The thioesterase domain-containing protein from Rhodobacterales poses a problem of mixed chemistry. At this site, strands and a neighboring helix expose leucines and isoleucines among glutamates, lysines and arginines. A binder has to cover the nonpolar surface without leaving charges or backbone groups cut off from both water and a partner.

Target sequence: MHTIDTNLLAPIPIDQLRTLSGVELFKRVIAGDLPAPQVCGVANEWMLEIEEGRALWEASPPANFVNPMGGVHGGWAMTVLDTALGCAVHSMLPAGIGYTTMEVKTNLTRAPKVGERYLCEGKILTAGRRTATAEAKLIDAQNRVVAFGTTTCLILEF

Starting nanobody (VHH): QVQLQESGGGLEQPGGSLRLSCATSGVKASFSLMGWYRQAPGKQRELVATFRRGGKSEYADFVEGRFTISRDNAKNTVYLQMNGLRPEDTAVYYCHAVRFSVFEASEYDYWGQGTQVTVSS

The two are predicted to dock like this:
């Protein structure tokens, strides 16, 4: 399990976004050569693997995502899915090309628990000139599906 | 297909140094776990060193601070710097990597062919 290091959380410098492909950028984030975005600390989500068309994340719901009933807010799983979906899209893109999320559809199928470890994988479905789509799945330690979703992203220049 | 290829082994004197390298091919990816194992004749393969994202490196007790695992992401290469070599370090050293597929609910282990390290007695 990853130990959170909040001292490494920062936006990725724009010059790195312009000079590195999505995969190259994310390899450096995984290695600790570039900072992880601040949302990683908020959702306690951390990238484990990256390749063209695929991003693997680990995540564990922090206590700050508890809803009024004492369970984990559905937005936590939605955030983790959105991250994996977007990274799968970004992993297809050359230097200087990025994306913005237009739509995320999610299904929440099993309640996650604070402090438990989950894995989320985003996987490209289609990649066109102007749009891309991806799917993602979030599982618990027993390989049971906790949530899944899809995204449509707009491709854009930095 | 993912392939791991070790290099840098050889014959060395006690107290000497070697730097092992592991090149990866067939996947443009970071693996979730990478490390080095070793196997001496007649013994079970044993962990030497591993690392995970976030900078934590783990070493077997017998390393006693003599070896350092590192990574060059630009070259997609993992290293094991071995200092203070001892005759008991004689073994075949294997690179190891793990890739996990959520969609297939499967963990994939990848092993290199091994590189011989021999430390004269």
């Amino acid at each position: 399990m990853h130990t959170i290091d909040t001292n490494l959380l920062a936006p990725i410098p724009i010059d790195q976004l312009r000079t590195l492909s999505g995969v190259e950028l994310f390899k450096r984030v995984i290695a600790g050569d570039l900072p992880a975005p601040q949302v990683c600390g908020v959702a306690n989500e951390w990238m484990l693997e990256i390749e063209e068309g695929r991003a693997l994340w680990e995540a564990s719901p922090p206590a700050n995502f508890v809803n009024p009933m004492g369970g984990v807010h559905g937005g936590w799983a939605m955030t983790v899915l959105d991250t994996a979906l977007g990274c799968a899209v970004h992993s297809m893109l050359p230097a200087g090309i990025g994306y913005t999320t237009m739509e995320v559809k999610t299904n929440l199928t099993r309640a996650p628990k604070v402090g438990e470890r989950y894995l989320c994988e985003g996987k490209i479905l289609t990649a066109g000139r102007r749009t891309a789509t991806a799917e993602a799945k979030l599982i618990d330690a027993q390989n049971r599906v906790v949530a899944f979703g899809t995204t449509t992203c707009l491709i854009l220049e930095f | 297909q993912v392939q791991l290829q070790e290099s840098g082994g050889g014959l060395e004197q006690p107290g000497g140094s070697l730097r092992l390298s592991c090149a990866t091919s067939g996947v443009k990816a970071s693996f979730s776990l990478m490390g080095w194992y070793r196997q001496a004749p007649g013994k079970q393969r044993e962990l030497v060193a591993t690392f995970r994202r976030g900078g934590k490196s783990e070493y077997a007790d017998f390393v006693e601070g003599r070896f350092t695992i590192s990574r060059d992401n630009a070259k997609n290469t993992v290293y094991l710097q071995m200092n203070g070599l001892r005759p008991e370090d004689t073994a075949v050293y294997y690179c190891h990597a793990v890739r996990f597929s959520v969609f297939e609910a499967s963990e994939y282990d990848y092993w290199g062919q091994g590189t011989q390290v021999t430390v004269s007695s």

All structures and outcomes here are computed, so statements about binding describe predicted interface quality, untested by experiment. Numbering runs sequentially along each chain and follows no antibody scheme.

At the start, the binder's CDR1 loop lies along target Leu48 to Glu51, CDR2 reaches target Ile30, and CDR3 crosses the strands bearing target Leu56, Glu121 and Lys137. Each candidate changes the binder and is compared with the parent sequence, the best design so far.

## Candidate 1

Arg53 to Thr, in CDR2, is predicted to strengthen binding. The arginine rests on target Ile30 and hydrogen bonds to the backbone of target Met47. Threonine gives up that bond but touches both Ile30 and Leu48, while binder Ala29 loses contact with target Glu51. A compact, uncharged residue may better suit this nonpolar patch. The change is kept.

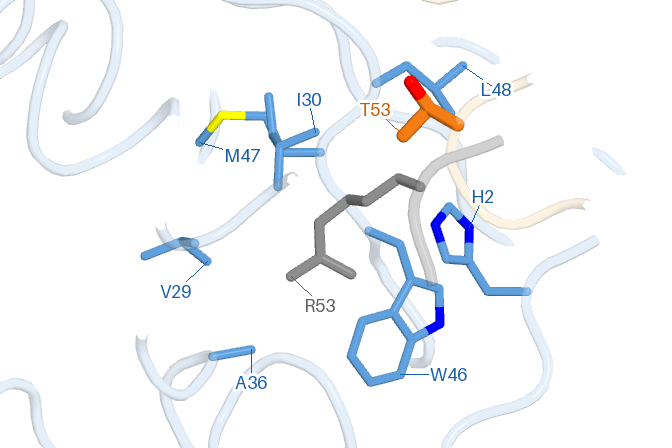
Arg53 to Thr, with the old side chain in gray, the new one in orange, and target residues including Ile30, Met47 and Leu48 in blue. Dashes in these pictures mark polar contacts in a single prediction; the discussion ignores those that don't recur across predictions.

## Candidate 2

Lys28 to Pro, in CDR1, is computed to be neutral. The lysine only grazes the target around Lys27 and Glu51, and proline only grazes Lys27, so there seems little to gain or lose. Lys28 stays.

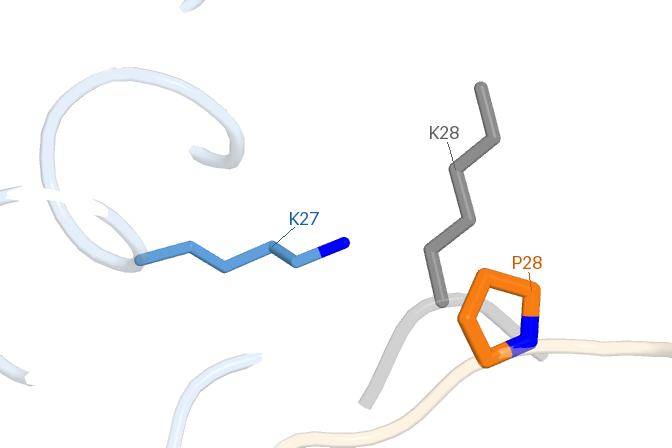
Lys28 to Pro near target Lys27, with the old binder laid onto the new pose.

## Candidate 3

The calculation favors Phe100 to Ile, in CDR3. Both residues make backbone hydrogen bonds to target Glu49 and Arg54 and lie against target Leu56. The ring's contact with target Leu119 disappears, as does that between binder Ser32 and target Leu48. These losses do not explain the gain, though a β-branched residue may help hold the backbone extended. Ile100 joins the parent sequence.

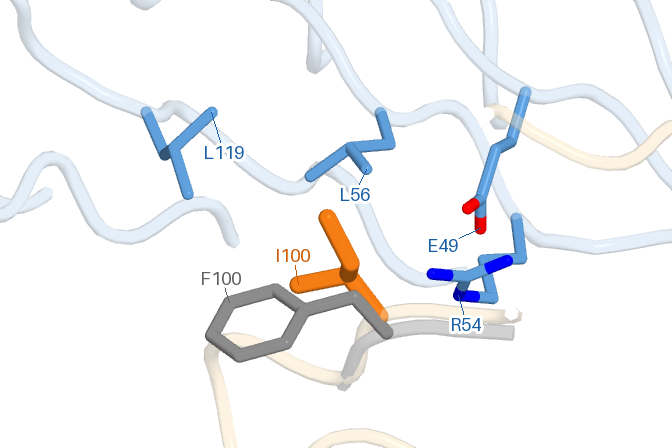
Phe100 to Ile with target Glu49, Arg54, Leu56 and Leu119.

## Candidate 4

Gly55 to Met, in CDR2, leaves predicted binding about the same. Glycine brushes target His2, whereas methionine lies against target Met1. Nonpolar contact with a chain end, which is often mobile, may be worth little. The change is not kept.

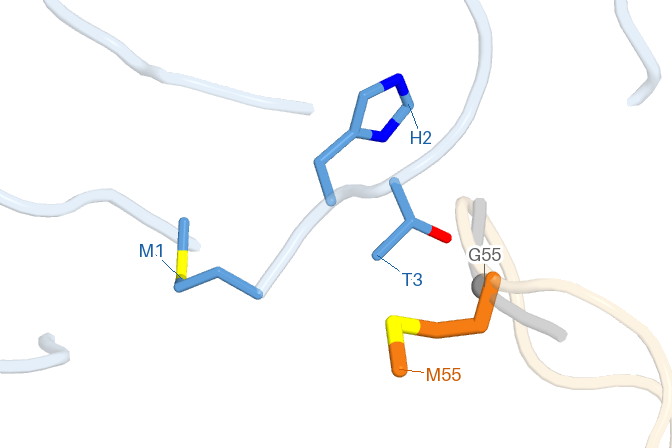
Gly55 to Met beside target Met1, His2 and Thr3.

## Candidate 5

With Phe103 to Leu, in CDR3, the candidate is predicted to bind more weakly. The ring spreads over target Glu121, Lys123, Glu135, Ala136 and Lys137. Leucine retains the backbone hydrogen bond to Glu121 but no longer reaches Ala136, and a new bond from binder Ser101 to Glu121 does not make up the difference. A flat ring probably covers the methylene stems of these charged residues better. Phe103 stays.

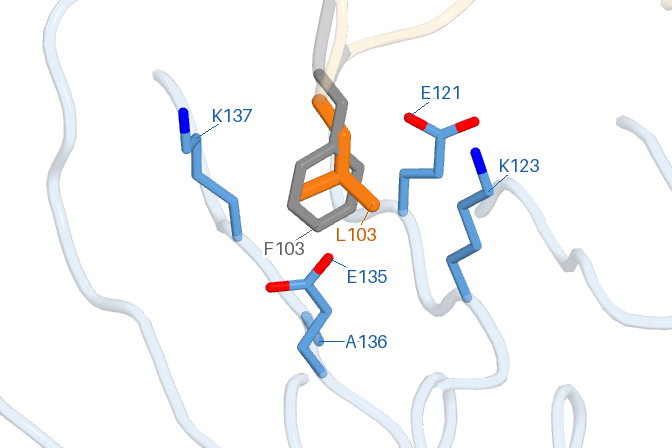
Phe103 to Leu among target Glu121, Lys123, Glu135, Ala136 and Lys137.

## Candidate 6

Gly54 to Ala in CDR2, together with Val102 to Gly in CDR3, is strongly disfavored by the calculation, which finds no reliable bound arrangement. In the parent sequence, Gly54 pairs its backbone with that of target Thr3. Val102 sits against target Leu119, Glu121, Lys137 and Ile139, with a backbone hydrogen bond to Glu121. The added methyl could disturb the pairing, or losing valine could uncover the nonpolar patch; the effects cannot be separated. Both changes are dropped.

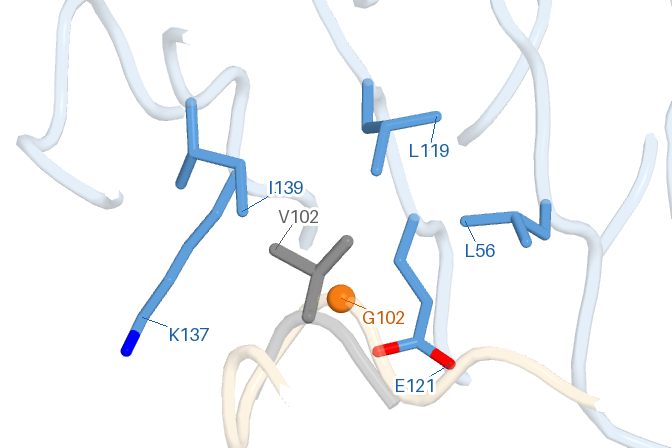
Val102 to Gly with target Leu56, Leu119, Glu121, Lys137 and Ile139.

## Candidate 7

Ala29 to Phe, in CDR1, performs about like the parent sequence in silico. Alanine has only glancing contact with target Lys27, Ile50 and Glu51. The ring settles on Glu51, but binder Val102 loses target Leu119, perhaps an even trade. Ala29 stays.

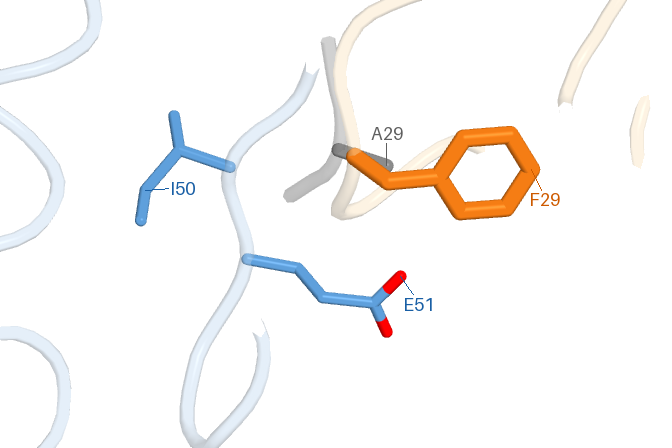
Ala29 to Phe beside target Ile50 and Glu51.

## Candidate 8

The pair Phe31 to Asp in CDR1 and Ser101 to Arg in CDR3 is computed to be highly unfavorable, and no dependable complex emerges. Both original residues are peripheral, Phe31 near target Leu48 and Glu49, and Ser101 near target Arg54 and Glu121. Aspartate might repel Glu49 and arginine might repel Arg54, but neither change is tested alone. Neither is kept.

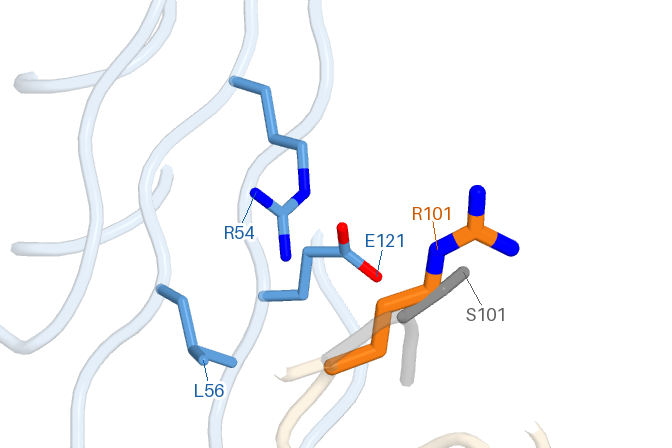
Ser101 to Arg near target Arg54, Leu56 and Glu121, with the variant laid onto the earlier design's pose.

## Candidate 9

Thr53 to Ile, in CDR2, is neither favored nor disfavored by the calculation. Both side chains touch target Ile30 and Leu48. A backbone hydrogen bond that Thr53 makes to target His2 in this parent sequence is lost, while binder Ser32 regains Leu48. Branched shape appears sufficient in this setting. Thr53 stays.

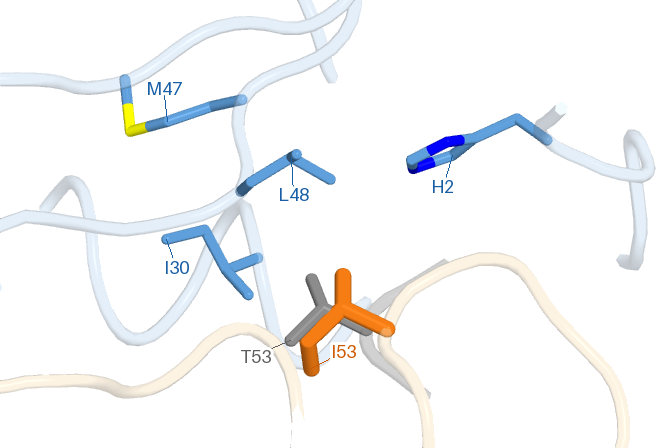
Thr53 to Ile with target His2, Ile30, Met47 and Leu48.

## Candidate 10

Ser101 to Gln, in CDR3, is predicted to weaken binding. Either residue merely skims target Arg54 and Glu121. Elsewhere, binder Ala29 and Ser32 gain contact with target Glu51 and Leu48, respectively, but binder Arg52 comes close to target Arg117. That repulsion may contribute, since the local contacts offer no explanation. Ser101 stays.

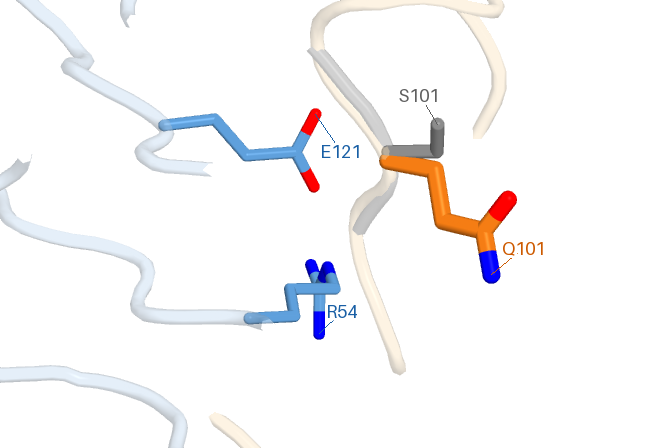
Ser101 to Gln near target Arg54 and Glu121.

## Candidate 11

Phe31 to Leu, in CDR1, makes no clear difference to predicted binding. Leucine remains on the fringe of target Leu48 and Glu49 and also brushes target Arg54, suggesting that the interface does not need a ring here. The parent sequence stands.

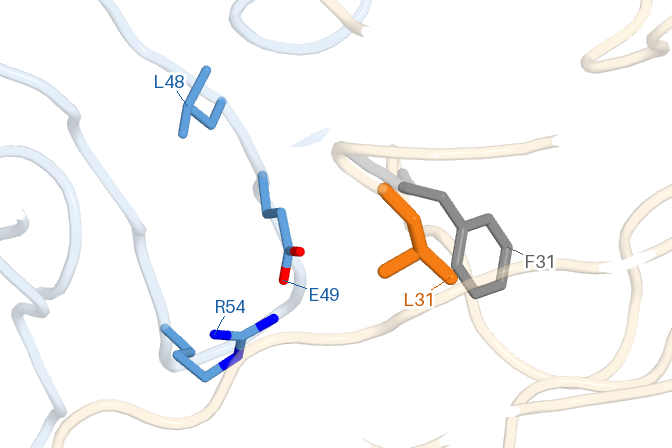
Phe31 to Leu near target Leu48, Glu49 and Arg54.

## Candidate 12

In CDR3, Ile100 to Thr is computed to be neutral. Threonine preserves the backbone hydrogen bonds to target Glu49 and Arg54 and the contact with target Leu56, and binder Ser32 picks up target Leu48. This fits a position where backbone bonding and a compact branched shape matter more than hydrophobicity. Ile100 stays.

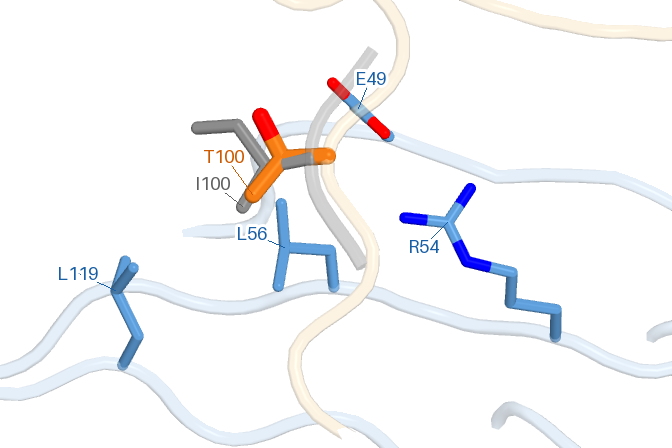
Ile100 to Thr with target Glu49, Arg54, Leu56 and Leu119.

## Candidate 13

Phe103 to His, in CDR3, underperforms in silico by a wide margin. The binder can no longer be placed with any certainty, so its new contacts are unknown. Histidine is smaller and more polar than phenylalanine, and probably a poor cover for target Ala136 and the stems of Lys123 and Lys137. The change is dropped.

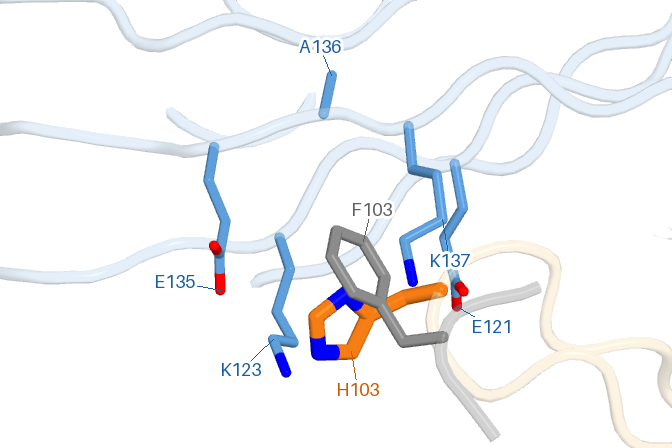
Phe103 to His among target Glu121, Lys123, Glu135, Ala136 and Lys137, with the variant laid onto the earlier design's pose.

## Candidate 14

With Ser30 to Trp in CDR1 and Gly55 to Arg in CDR2, the candidate is predicted to bind more tightly. Tryptophan retains serine's backbone pairing with target Ile50 and lays its indole on Lys27, Ile30 and Ala31 of the target helix. Where glycine hardly met the target, arginine touches Met1 and forms a salt bridge with Glu58, although target Arg117 is also near.

Binder Thr53 leaves target Ile30 and gains a hydrogen bond to the backbone of target Leu48. Both added burial and charge pairing plausibly help, but this candidate cannot divide the credit. Both changes are carried forward.

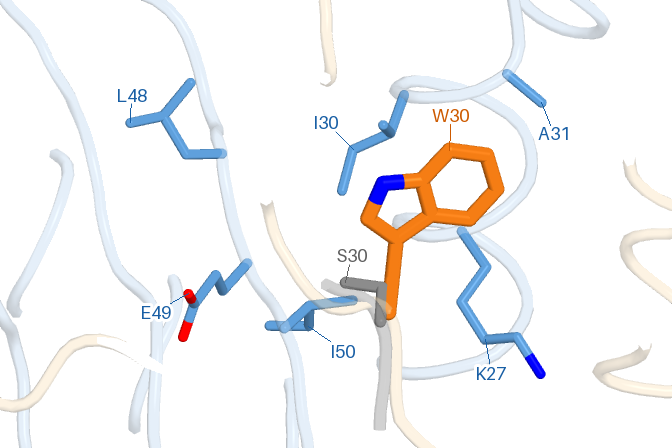
Ser30 to Trp with target Lys27, Ile30, Ala31 and Leu48 to Ile50.

## Candidate 15

Ala29 to Val, in CDR1, is predicted to weaken binding greatly. Alanine lightly touches target Lys27, Ile50 and Glu51, whereas valine has no lasting contact and the binder adopts a different pose. Size alone is a doubtful cause, since phenylalanine was tolerated earlier. Branching near the backbone may distort the loop, or the neighboring Trp30 may now leave it less freedom. Ala29 stays.

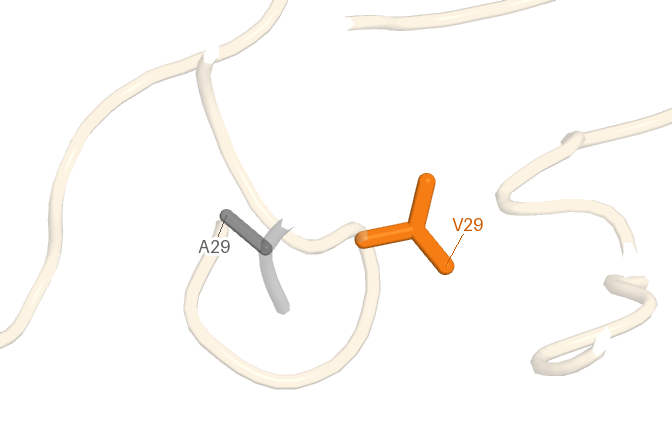
Ala29 to Val, with the old binder laid onto the new pose and no target residue close enough to draw.

## Candidate 16

Leu33 to Ala, in CDR1, outperforms the parent sequence in silico. Neither residue makes sustained contact with the target, though binder Ala29 now rests on target Glu51. The effect is presumably indirect, with the smaller side chain perhaps letting the loop settle. Ala33 is kept.

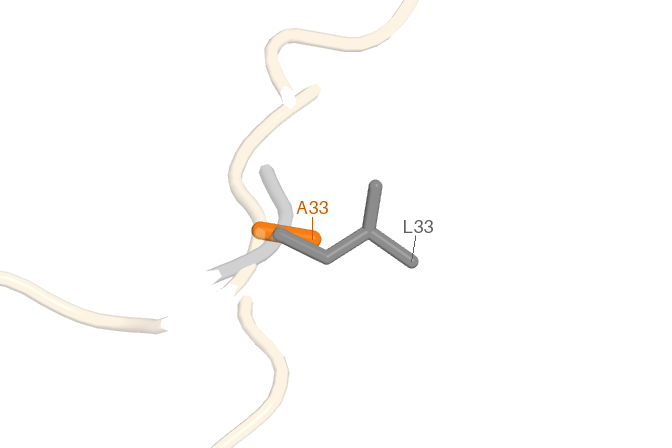
Leu33 to Ala, with no target residue close enough to draw.

## Candidate 17

Thr53 to Ile, made again on the current parent sequence, is strongly disfavored by the calculation. Isoleucine keeps target Leu48 and adds target Ile30, but has no hydroxyl to bond to the Leu48 backbone. Binder Ala29 also loses target Glu51. The same change was neutral before that hydrogen bond formed, which suggests the hydroxyl now matters; isoleucine may also crowd binder Trp30 over the same patch. Thr53 stays.

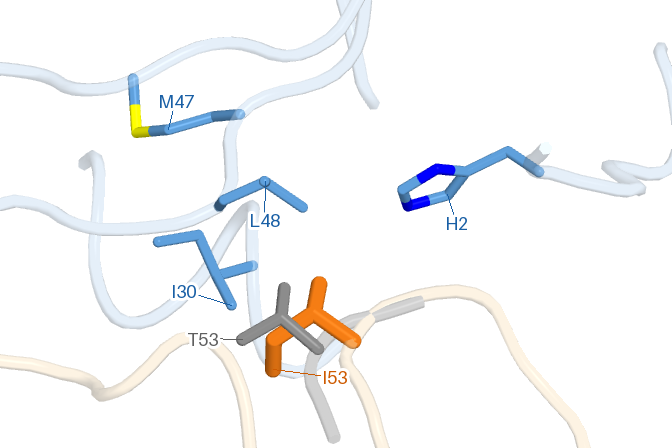
Thr53 to Ile beside target His2, Ile30, Met47 and Leu48.

## Candidate 18

Arg55 to Leu, in CDR2, is computed to be unfavorable. The salt bridge with target Glu58 is lost, and leucine only skims target Met1 and Thr3. As methionine earlier offered nothing over glycine, arginine's value probably lies in its charge, despite nearby target Arg117. Arg55 stays.

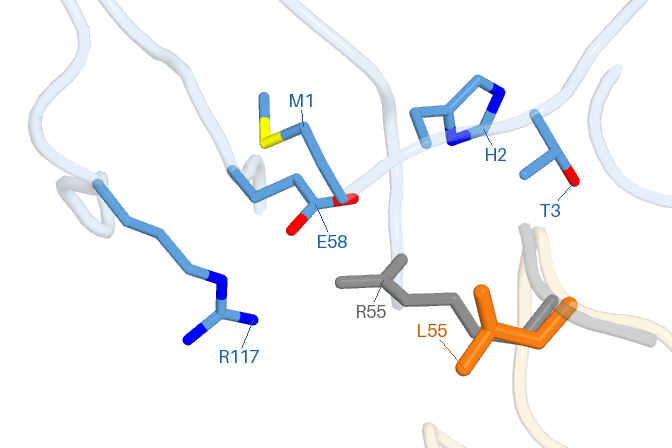
Arg55 to Leu with target Met1, His2, Thr3, Glu58 and Arg117.

## Final design

Candidate 16 is the best overall and far outperforms the starting nanobody in silico, with a confidently predicted interface. It carries Ser30 to Trp, Leu33 to Ala, Arg53 to Thr, Gly55 to Arg and Phe100 to Ile.

Final sequence: QVQLQESGGGLEQPGGSLRLSCATSGVKAWFSAMGWYRQAPGKQRELVATFRTGRKSEYADFVEGRFTISRDNAKNTVYLQMNGLRPEDTAVYYCHAVRISVFEASEYDYWGQGTQVTVSS

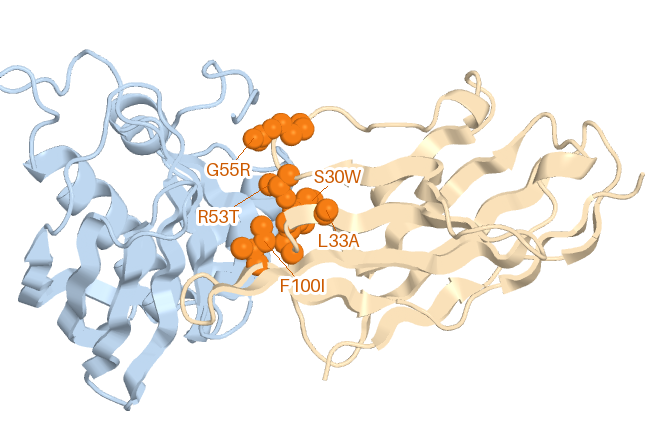
The whole final complex, with the target in pale blue, the binder in pale orange, and side chains that differ from the start as orange spheres.

## What this target wants

The predictions favor a binder anchored by backbone hydrogen bonds from all three loops: position 30 to target Ile50, Ser32 to target Glu49, Gly54 to target Thr3, position 100 to target Glu49 and Arg54, and positions 102 and 103 to target Glu121.

In CDR3, they favor a compact branched residue at 100, either isoleucine or threonine, and phenylalanine at 103, with Val102 covering target Leu119 and Ile139. In the other loops, the favored combination is tryptophan at 30 against the target helix, threonine at 53 bonding to the target Leu48 backbone, and a small residue at 33. Binder Arg55 and Arg99 pair with target Glu58 and Glu51, respectively.

The calculation disfavors leucine or histidine at 103, valine at 29, glutamine at 101, leucine at 55, and isoleucine at 53 once the hydroxyl there has a partner. It also disfavors Ala54 with Gly102, and Asp31 with Arg101, though these are known only as pairs.